Fitting a minibinder to an Aeromonas DUF4760 protein

A phenylalanine sits near the end of a helix in our target, a DUF4760 domain-containing protein from Aeromonas. Its oily ring lies just ahead of a loop rich in glycine and polar residues.

The target sequence: MPYDLFAPSLVFYGVVSGIGAFFGSYLKRSGDYKAQIENTDTLRKIELKVDELFNKKERYELLISEKIEVYAQLISDIHATFAIGQHAYVIEEIERNVVFEKANKAVLIQRMYFPELKLVTERLFDSVVNYSALYSFCFGETRGYDEIQTRKDFSTFEKEIMSVCDNAIDELKEYISNNINVTIP

The starting minibinder, 92 residues long: MELNEEEAKKRFKEVNEKVKKELGIDTSDLEPKIDFSSPPEELAERFEEYVKKLQKKVKEKGLSKKKRRRFFEFLMELVQIVAYYLLSLQLQ

A model of the two together, with the target as the first chain:
């Protein structure tokens, strides 16, 4: 059967599921995304000052170590999804929604804690968005595209996502080496 | 990567003009249904409907393989505009 069974547009699931879930939750709870973003930046600055006043280095390193683990886990999960889940030529719907959600969370964590990782994290988000566009094109009303070319296109976009994930981990390791005197065996 | 409302509208319109010019697909009946000032959930829903109807027009037009590839490039731009705009709202 054609892939009409995946036909809720990946745009709807990818964009709405990831961005919409965060945006909807903020709207229903706070009603002010601008204040939350500013409060997050301010909270980080306040946390750094508190750490400075109360034996700051140990608590700051613990906080940053936790956020490093969260960020790395998000990146590793996205990478693993495409490394493990390649079957015909597209990962399954639930995995696509989860990937988009994790990419969005990676942007939020990066924005709050790792300004140095901005470019690679934006490239990650871009690559996931581009994958979403490819899915919508291939499995929407314009289906009839050459199956071999479709397989090649999905392979290309999936490899790009995995490559950007590798780059993000490399840049995170560089960040740790330059800014955190923590060795994780 | 971030887009404000005015820039998102401008880029969305520019892509649709290219779709009309290069592919011969008239989007004038679909464009008014996209309102970037609407709530994000409504915008996402209207955009999904926009994409489905646009793809149907493309299918009915019967574009050559080259023009269908060009359509994919335009579709990617449209998705990027909406995704970046919605991300921008979340990050404000």
């Amino acid at each position: 059967m054609p892939y009409d069974l995946f036909a809720p547009s990946l745009v709807f699931y990818g964009v709405v599921s990831g961005i919409g879930a965060f945006f909807g939750s903020y709207l229903k709870r706070s009603g002010d995304y601008k204040a939350q973003i500013e409060n997050t930046d301010t909270l980080r600055k306040i946390e750094l000052k508190v750490d400075e006043l109360f034996n700051k280095k140990e608590r700051y390193e613990l906080l940053i170590s936790e956020k490093i683990e969260v960020y790395a886990q998000l990146i590793s999960d996205i990478h693993a999804t495409f490394a493990i889940g390649q079957h015909a030529y597209v990962i399954e719907e639930i995995e696509r929604n989860v990937v988009f959600e994790k990419a969005n969370k990676a942007v939020l964590i990066q924005r709050m804690y790792f300004p140095e990782l901005k470019l690679v994290t934006e490239r990650l988000f871009d690559s996931v968005v581009n994958y979403s566009a490819l899915y919508s094109f291939c499995f929407g009303e314009t289906r009839g595209y050459d199956e071999i070319q479709t397989r090649k296109d999905f392979s290309t976009f999936e490899k790009e996502i995995m490559s950007v994930c590798d780059n993000a981990i490399d840049e995170l390791k560089e960040y740790i080496s330059n800014n955190i005197n923590v060795t994780i065996p | 990567m971030e887009l404000n409302e005015e820039e998102a509208k401008k880029r969305f319109k520019e892509v649709n003009e290219k779709v009309k010019k290069e592919l011969g697909i008239d989007t004038s009946d679909l464009e008014p249904k996209i309102d970037f000032s609407s709530p994000p959930e409504e915008l996402a829903e209207r955009f999904e409907e926009y994409v489905k109807k646009l793809q149907k027009k493309v299918k009915e037009k019967g574009l050559s393989k080259k023009k269908r590839r060009r359509f994919f490039e335009f579709l990617m731009e449209l998705v990027q505009i909406v995704a970046y705009y919605l991300l921008s709202l979340q990050l404000q």

Every verdict on binding here is computed from a predicted structure, and nothing is measured. Each step makes one or more replacements in the running best, initially the starting design.

The first step is Met76Leu, in the binder's third helix. The starting design has no reliable placement on the target, so the methionine has no contacts to report. Predicted affinity falls. The variant cannot be placed either, leaving the cause unknown.

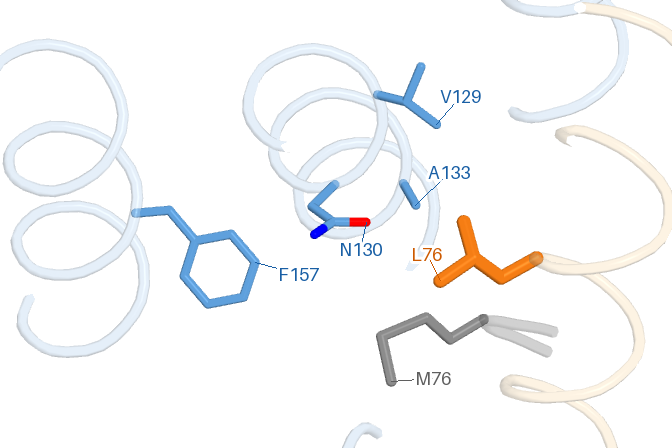
Met76Leu, with the old side chain gray, the new one orange, and target Val129, Asn130, Ala133 and Phe157 blue. The close-ups each come from a single predicted structure, whose polar contacts are dashed; only those that persist from model to model count as bonds in the text.

Phe72Ile exchanges a ring, its partners also unknown, for a branched side chain. This scores below the starting design, again without a trustworthy pose to interpret.

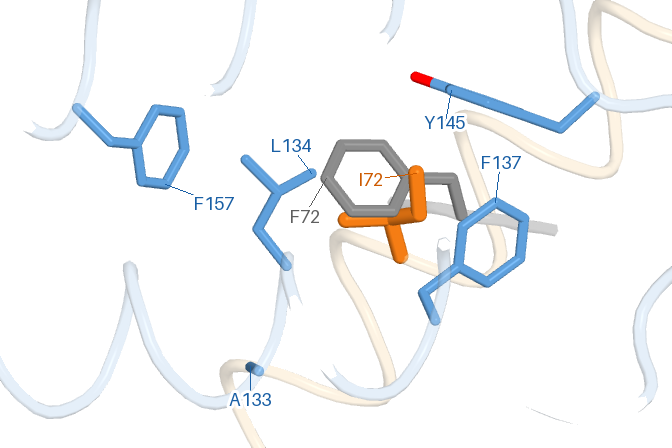
Phe72Ile beside target Ala133, Leu134 and Phe137.

Gln90Lys puts a positive charge near the end of the same unplaced helix. The result is a predicted loss, and the docking stays uncertain.

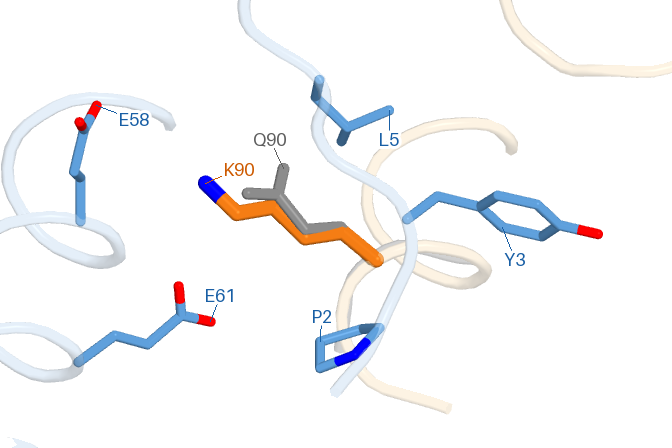
Gln90Lys with target Tyr3, Leu5, Glu58 and Glu61.

Glu48Ala, Lys56Arg and Lys59Met alter three charged residues in the second helix, none with established contacts. Together they score below the start, with no dependable structure to say why.

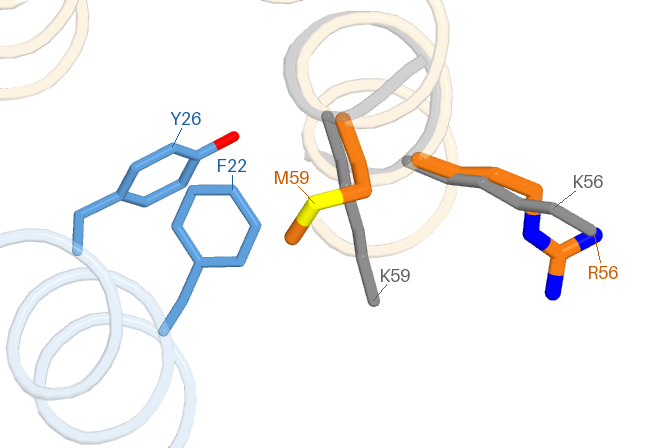
Lys59Met and Lys56Arg with target Phe22 and Tyr26.

Val79Tyr swaps a short third-helix side chain, likewise without known partners, for a large aromatic one. Predicted affinity rises sharply, and this becomes the running best. The binder now has a credible pose, in which the tyrosine lies against target Ser132, Ala133 and Ser136 and hydrogen-bonds to Ser136. A longer side chain probably reaches a surface of small residues that valine cannot.

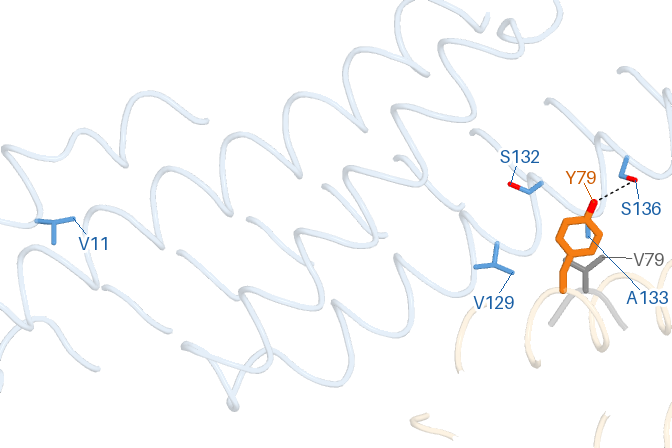
Val79Tyr with target Val129, Ser132, Ala133 and Ser136.

Ala83Val enlarges a residue nestled against target Phe125 and Val129. The predicted loss is large. Valine keeps both partners and adds target Phe22, Phe23 and Tyr26, but the binder moves, parting its Phe72 from target Ala133 and its Gln80 from the backbone of target Asp126. The original fit seems to leave no room for a branched side chain.

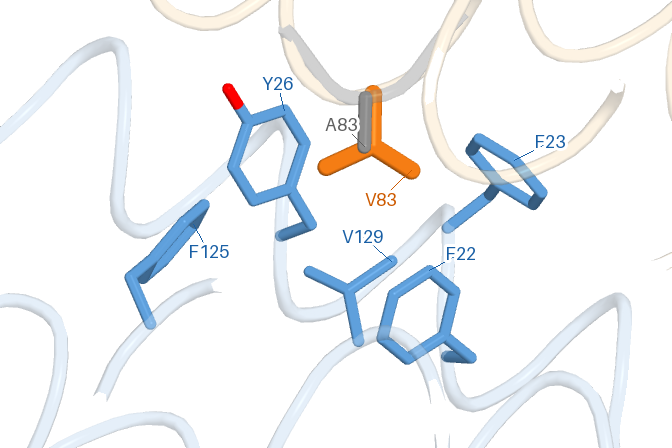
Ala83Val among target Phe22, Phe23, Tyr26, Phe125 and Val129.

Gln55Gly removes a second-helix side chain that hydrogen-bonds to target Ser136 and the Glu141 backbone while resting on Gly140 and Glu141. The variant scores below the running best. In a shifted pose, glycine only grazes target Glu141 and Thr142. The lost hydrogen bonds are a likely cause, and glycine may also loosen the helix.

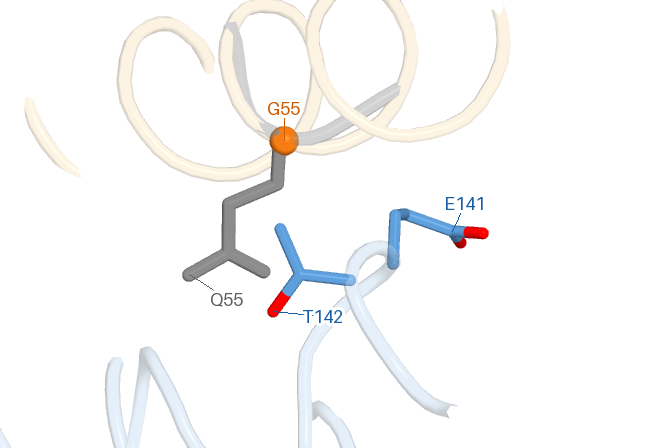
Gln55Gly near target Glu141 and Thr142.

Gln80Arg and Leu87Val come together in the third helix. The glutamine touches target Val129 and hydrogen-bonds to Asn130 and the Asp126 backbone, while the leucine meets target Val107 and Phe125. The pair brings a predicted gain and is carried forward. Arginine keeps the contacts with Val129 and Asn130, and valine the one with Phe125. As the pose adjusts, binder Arg69 trades its salt bridge to target Asp153 for contact with Tyr145. The benefit may come from this reseating, though neither replacement can be credited alone.

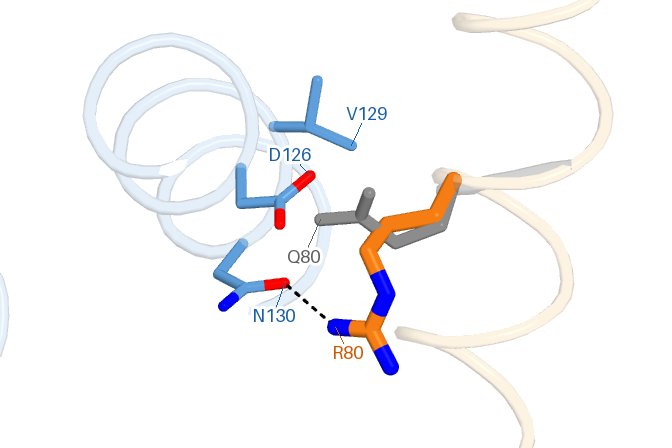
Gln80Arg with target Asp126, Val129 and Asn130.

Leu89Tyr changes a third-helix residue with no lasting target contact. Predicted affinity is about level, so leucine stays. The tyrosine merely brushes target Lys34, suggesting a peripheral position, and a new hydrogen bond from binder Arg69 to target Tyr145 brings no evident benefit.

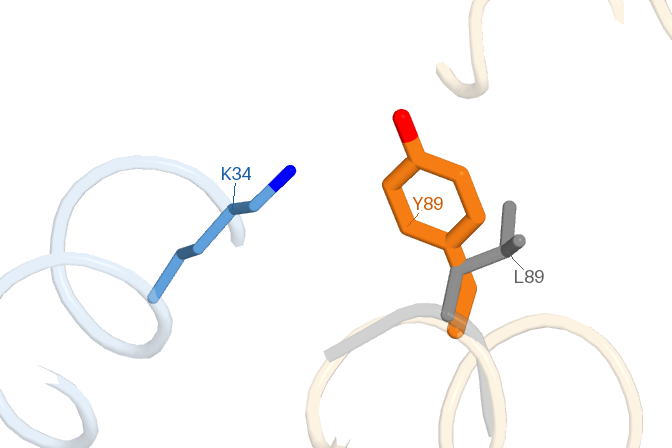
Leu89Tyr near target Lys34.

Lys65Gln and Arg68Lys sit early in that helix. The old lysine skims target Tyr145, while the arginine leans on it and hydrogen-bonds to the backbone of target Gly144. The variant scores about the same and is not kept. Binder Lys68 reproduces the arginine's contacts and Gln65 stays at the fringe, which probably explains the tie.

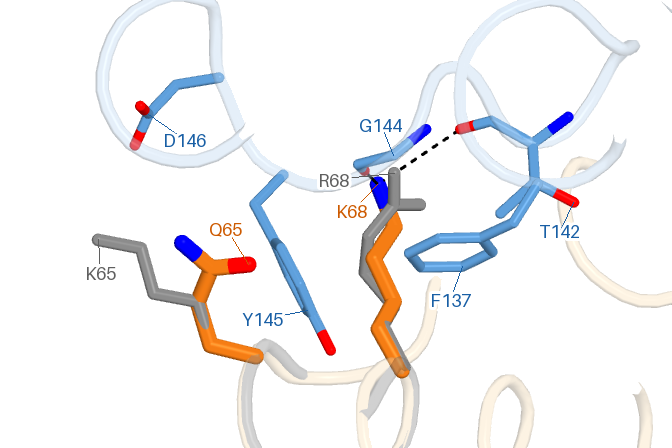
Arg68Lys and Lys65Gln with target Gly144, Tyr145 and Asp146.

The next step combines Lys57Arg, Phe72Leu and Tyr79Met. The lysine has no regular partner, the phenylalanine touches target Ala133, Leu134, Phe137 and Phe157, and the tyrosine covers target Ser132, Ala133 and Ser136. Predicted affinity rises, and all three replacements join the running best.

Binder Arg57 remains unengaged, Leu72 rests on target Leu134 and Phe137, and Met79 spans target Leu5 and Ala133. With the binder repositioned, its Arg68 meets target Phe137, its Arg69 regains target Asp153, and its Met1 makes a backbone hydrogen bond with target Arg111, although its Lys59 loses a salt bridge to target Glu141. Flexible hydrophobic side chains may fit better than the two rings, but their effects cannot be separated. Position 79 evidently does not require tyrosine's hydrogen bond.

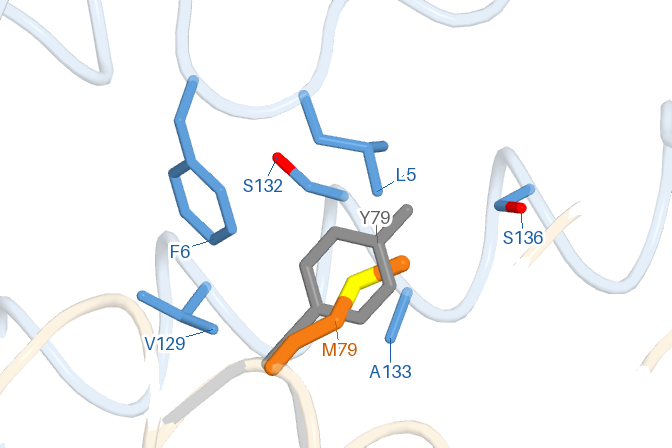
Tyr79Met with target Leu5, Phe6, Ala133 and Ser136.

Pro40Leu, Glu41Ile and Gln55Asn all fall in the second helix. Only the glutamine consistently engages the target, hydrogen-bonding to Ser136 and Thr142 and lying against Glu141 and Thr142. This step gives a predicted loss. Asparagine holds target Ser136 but loses the loop, and binder contacts with target Phe100 and Met112 also vanish. As with glycine, insufficient reach is plausible, though the other replacements may contribute.

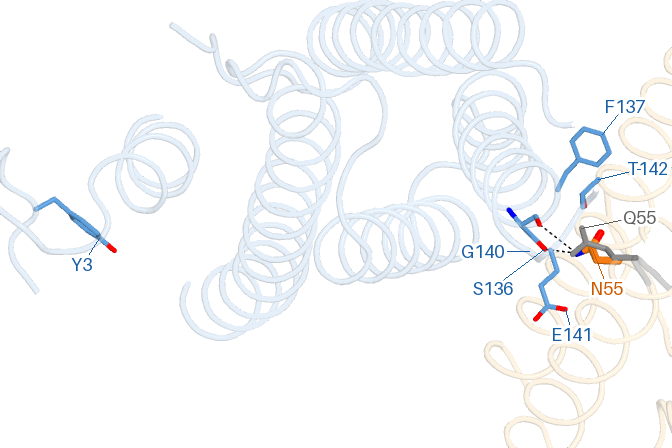
Gln55Asn with target Ser136, Glu141 and Thr142.

Lys59Ile, Arg68Leu and Gln90Arg are spread along the interface. The lysine touches target Glu141, the arginine engages target Phe137 and the Gly144 backbone, and the glutamine hydrogen-bonds to target Asn104 while resting on Leu108. The variant scores far below the running best and can no longer be placed reliably. Leucine cannot supply the side-chain hydrogen bond that arginine or lysine offers at position 68, which may be part of the reason.

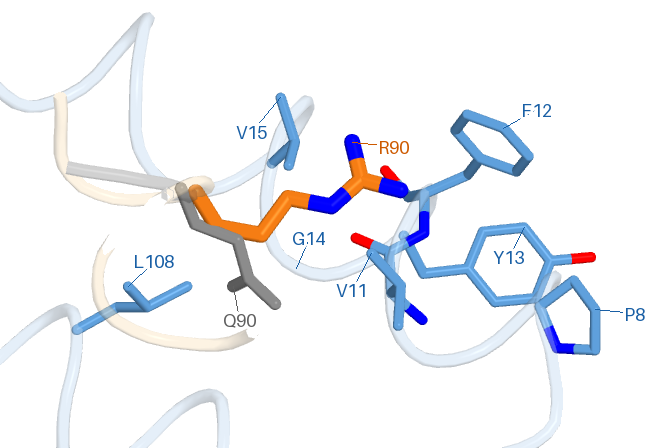
Gln90Arg, overlaid on the earlier pose, with target Val11, Phe12 and Leu108.

Lys56Asp and Lys65Leu remove two lysines that only graze target Glu141 and Gln149, respectively. Predicted affinity falls steeply. The binder shifts, and neither new residue keeps a target contact. Such faint contacts do not explain the drop. Since glutamine is tolerated at position 65 alongside Arg68Lys, repulsion between the new aspartate and target Glu141 is one guess.

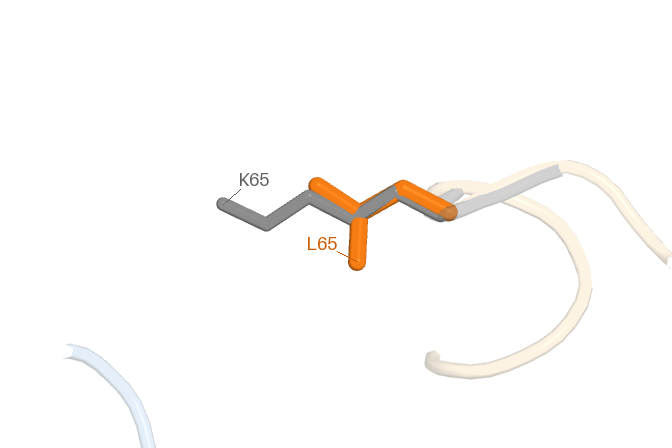
Lys65Leu, with no target residue near enough to draw.

Val51His and Arg80Phe each introduce a ring. The valine lightly touches target Leu5 and Ser136, while the arginine lies along target Asp126 and Val129 and hydrogen-bonds to Asn130. A large predicted loss follows, with no convincing pose. Phenylalanine cannot make the bond to Asn130 that both glutamine and arginine form, and histidine may crowd its surroundings, so either could be responsible.

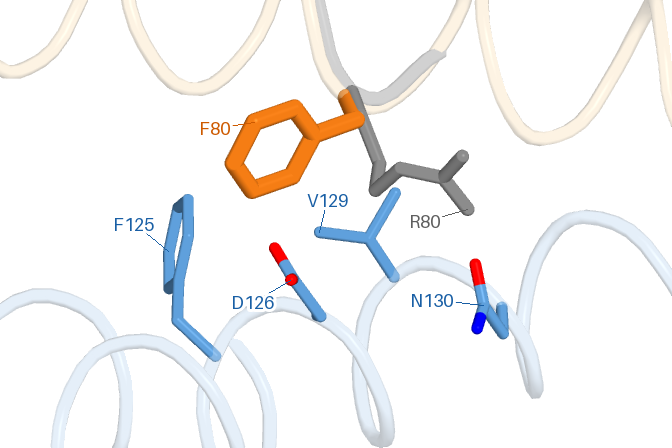
Arg80Phe, overlaid on the earlier pose, with target Phe125, Asp126, Val129 and Asn130.

The best design overall carries Lys57Arg, Phe72Leu, Val79Met, Gln80Arg and Leu87Val. It scores far above the start and has a confidently predicted interface.

Its sequence: MELNEEEAKKRFKEVNEKVKKELGIDTSDLEPKIDFSSPPEELAERFEEYVKKLQKRVKEKGLSKKKRRRFLEFLMELMRIVAYYLVSLQLQ

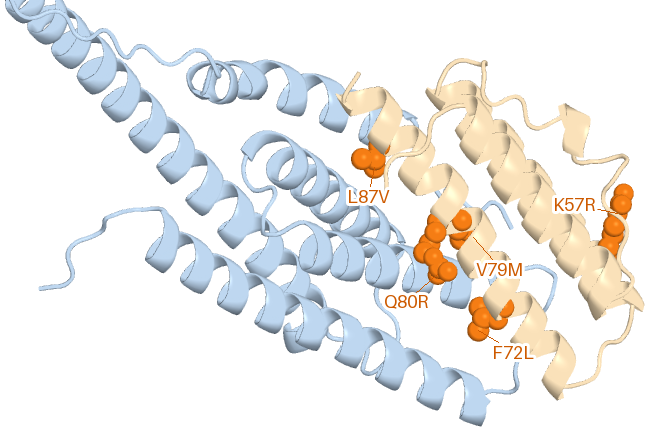
The final complex, with the target pale blue, the binder pale orange and side chains that differ from the start as orange spheres.

The predictions favor a binder helix with a hydrophobic stripe. Binder Phe71, Leu72 and Leu75 gather around target Phe137, the ring just ahead of the loop, while Met76 and Met79 cover target Ala133, and Ala83 and Val87 meet target Phe125. Position 79 does better with a side chain longer than valine, whereas position 83 prefers to stay small. Binder Phe47, Val82 and Leu86 extend the patch over target Phe6.

Around that stripe, the predictions favor long polar side chains: glutamine at binder position 55 to reach target Ser136 and the loop, arginine or lysine at 68 for the backbone of target Gly144, and a hydrogen-bonding residue at 80 for target Asn130. Binder Arg69 and Gln90 add links to target Asp153 and Asn104. They argue against enlarging position 83 or shortening 55 and, less certainly because those replacements come in groups, against making the polar rim oily or placing an acid near target Glu141.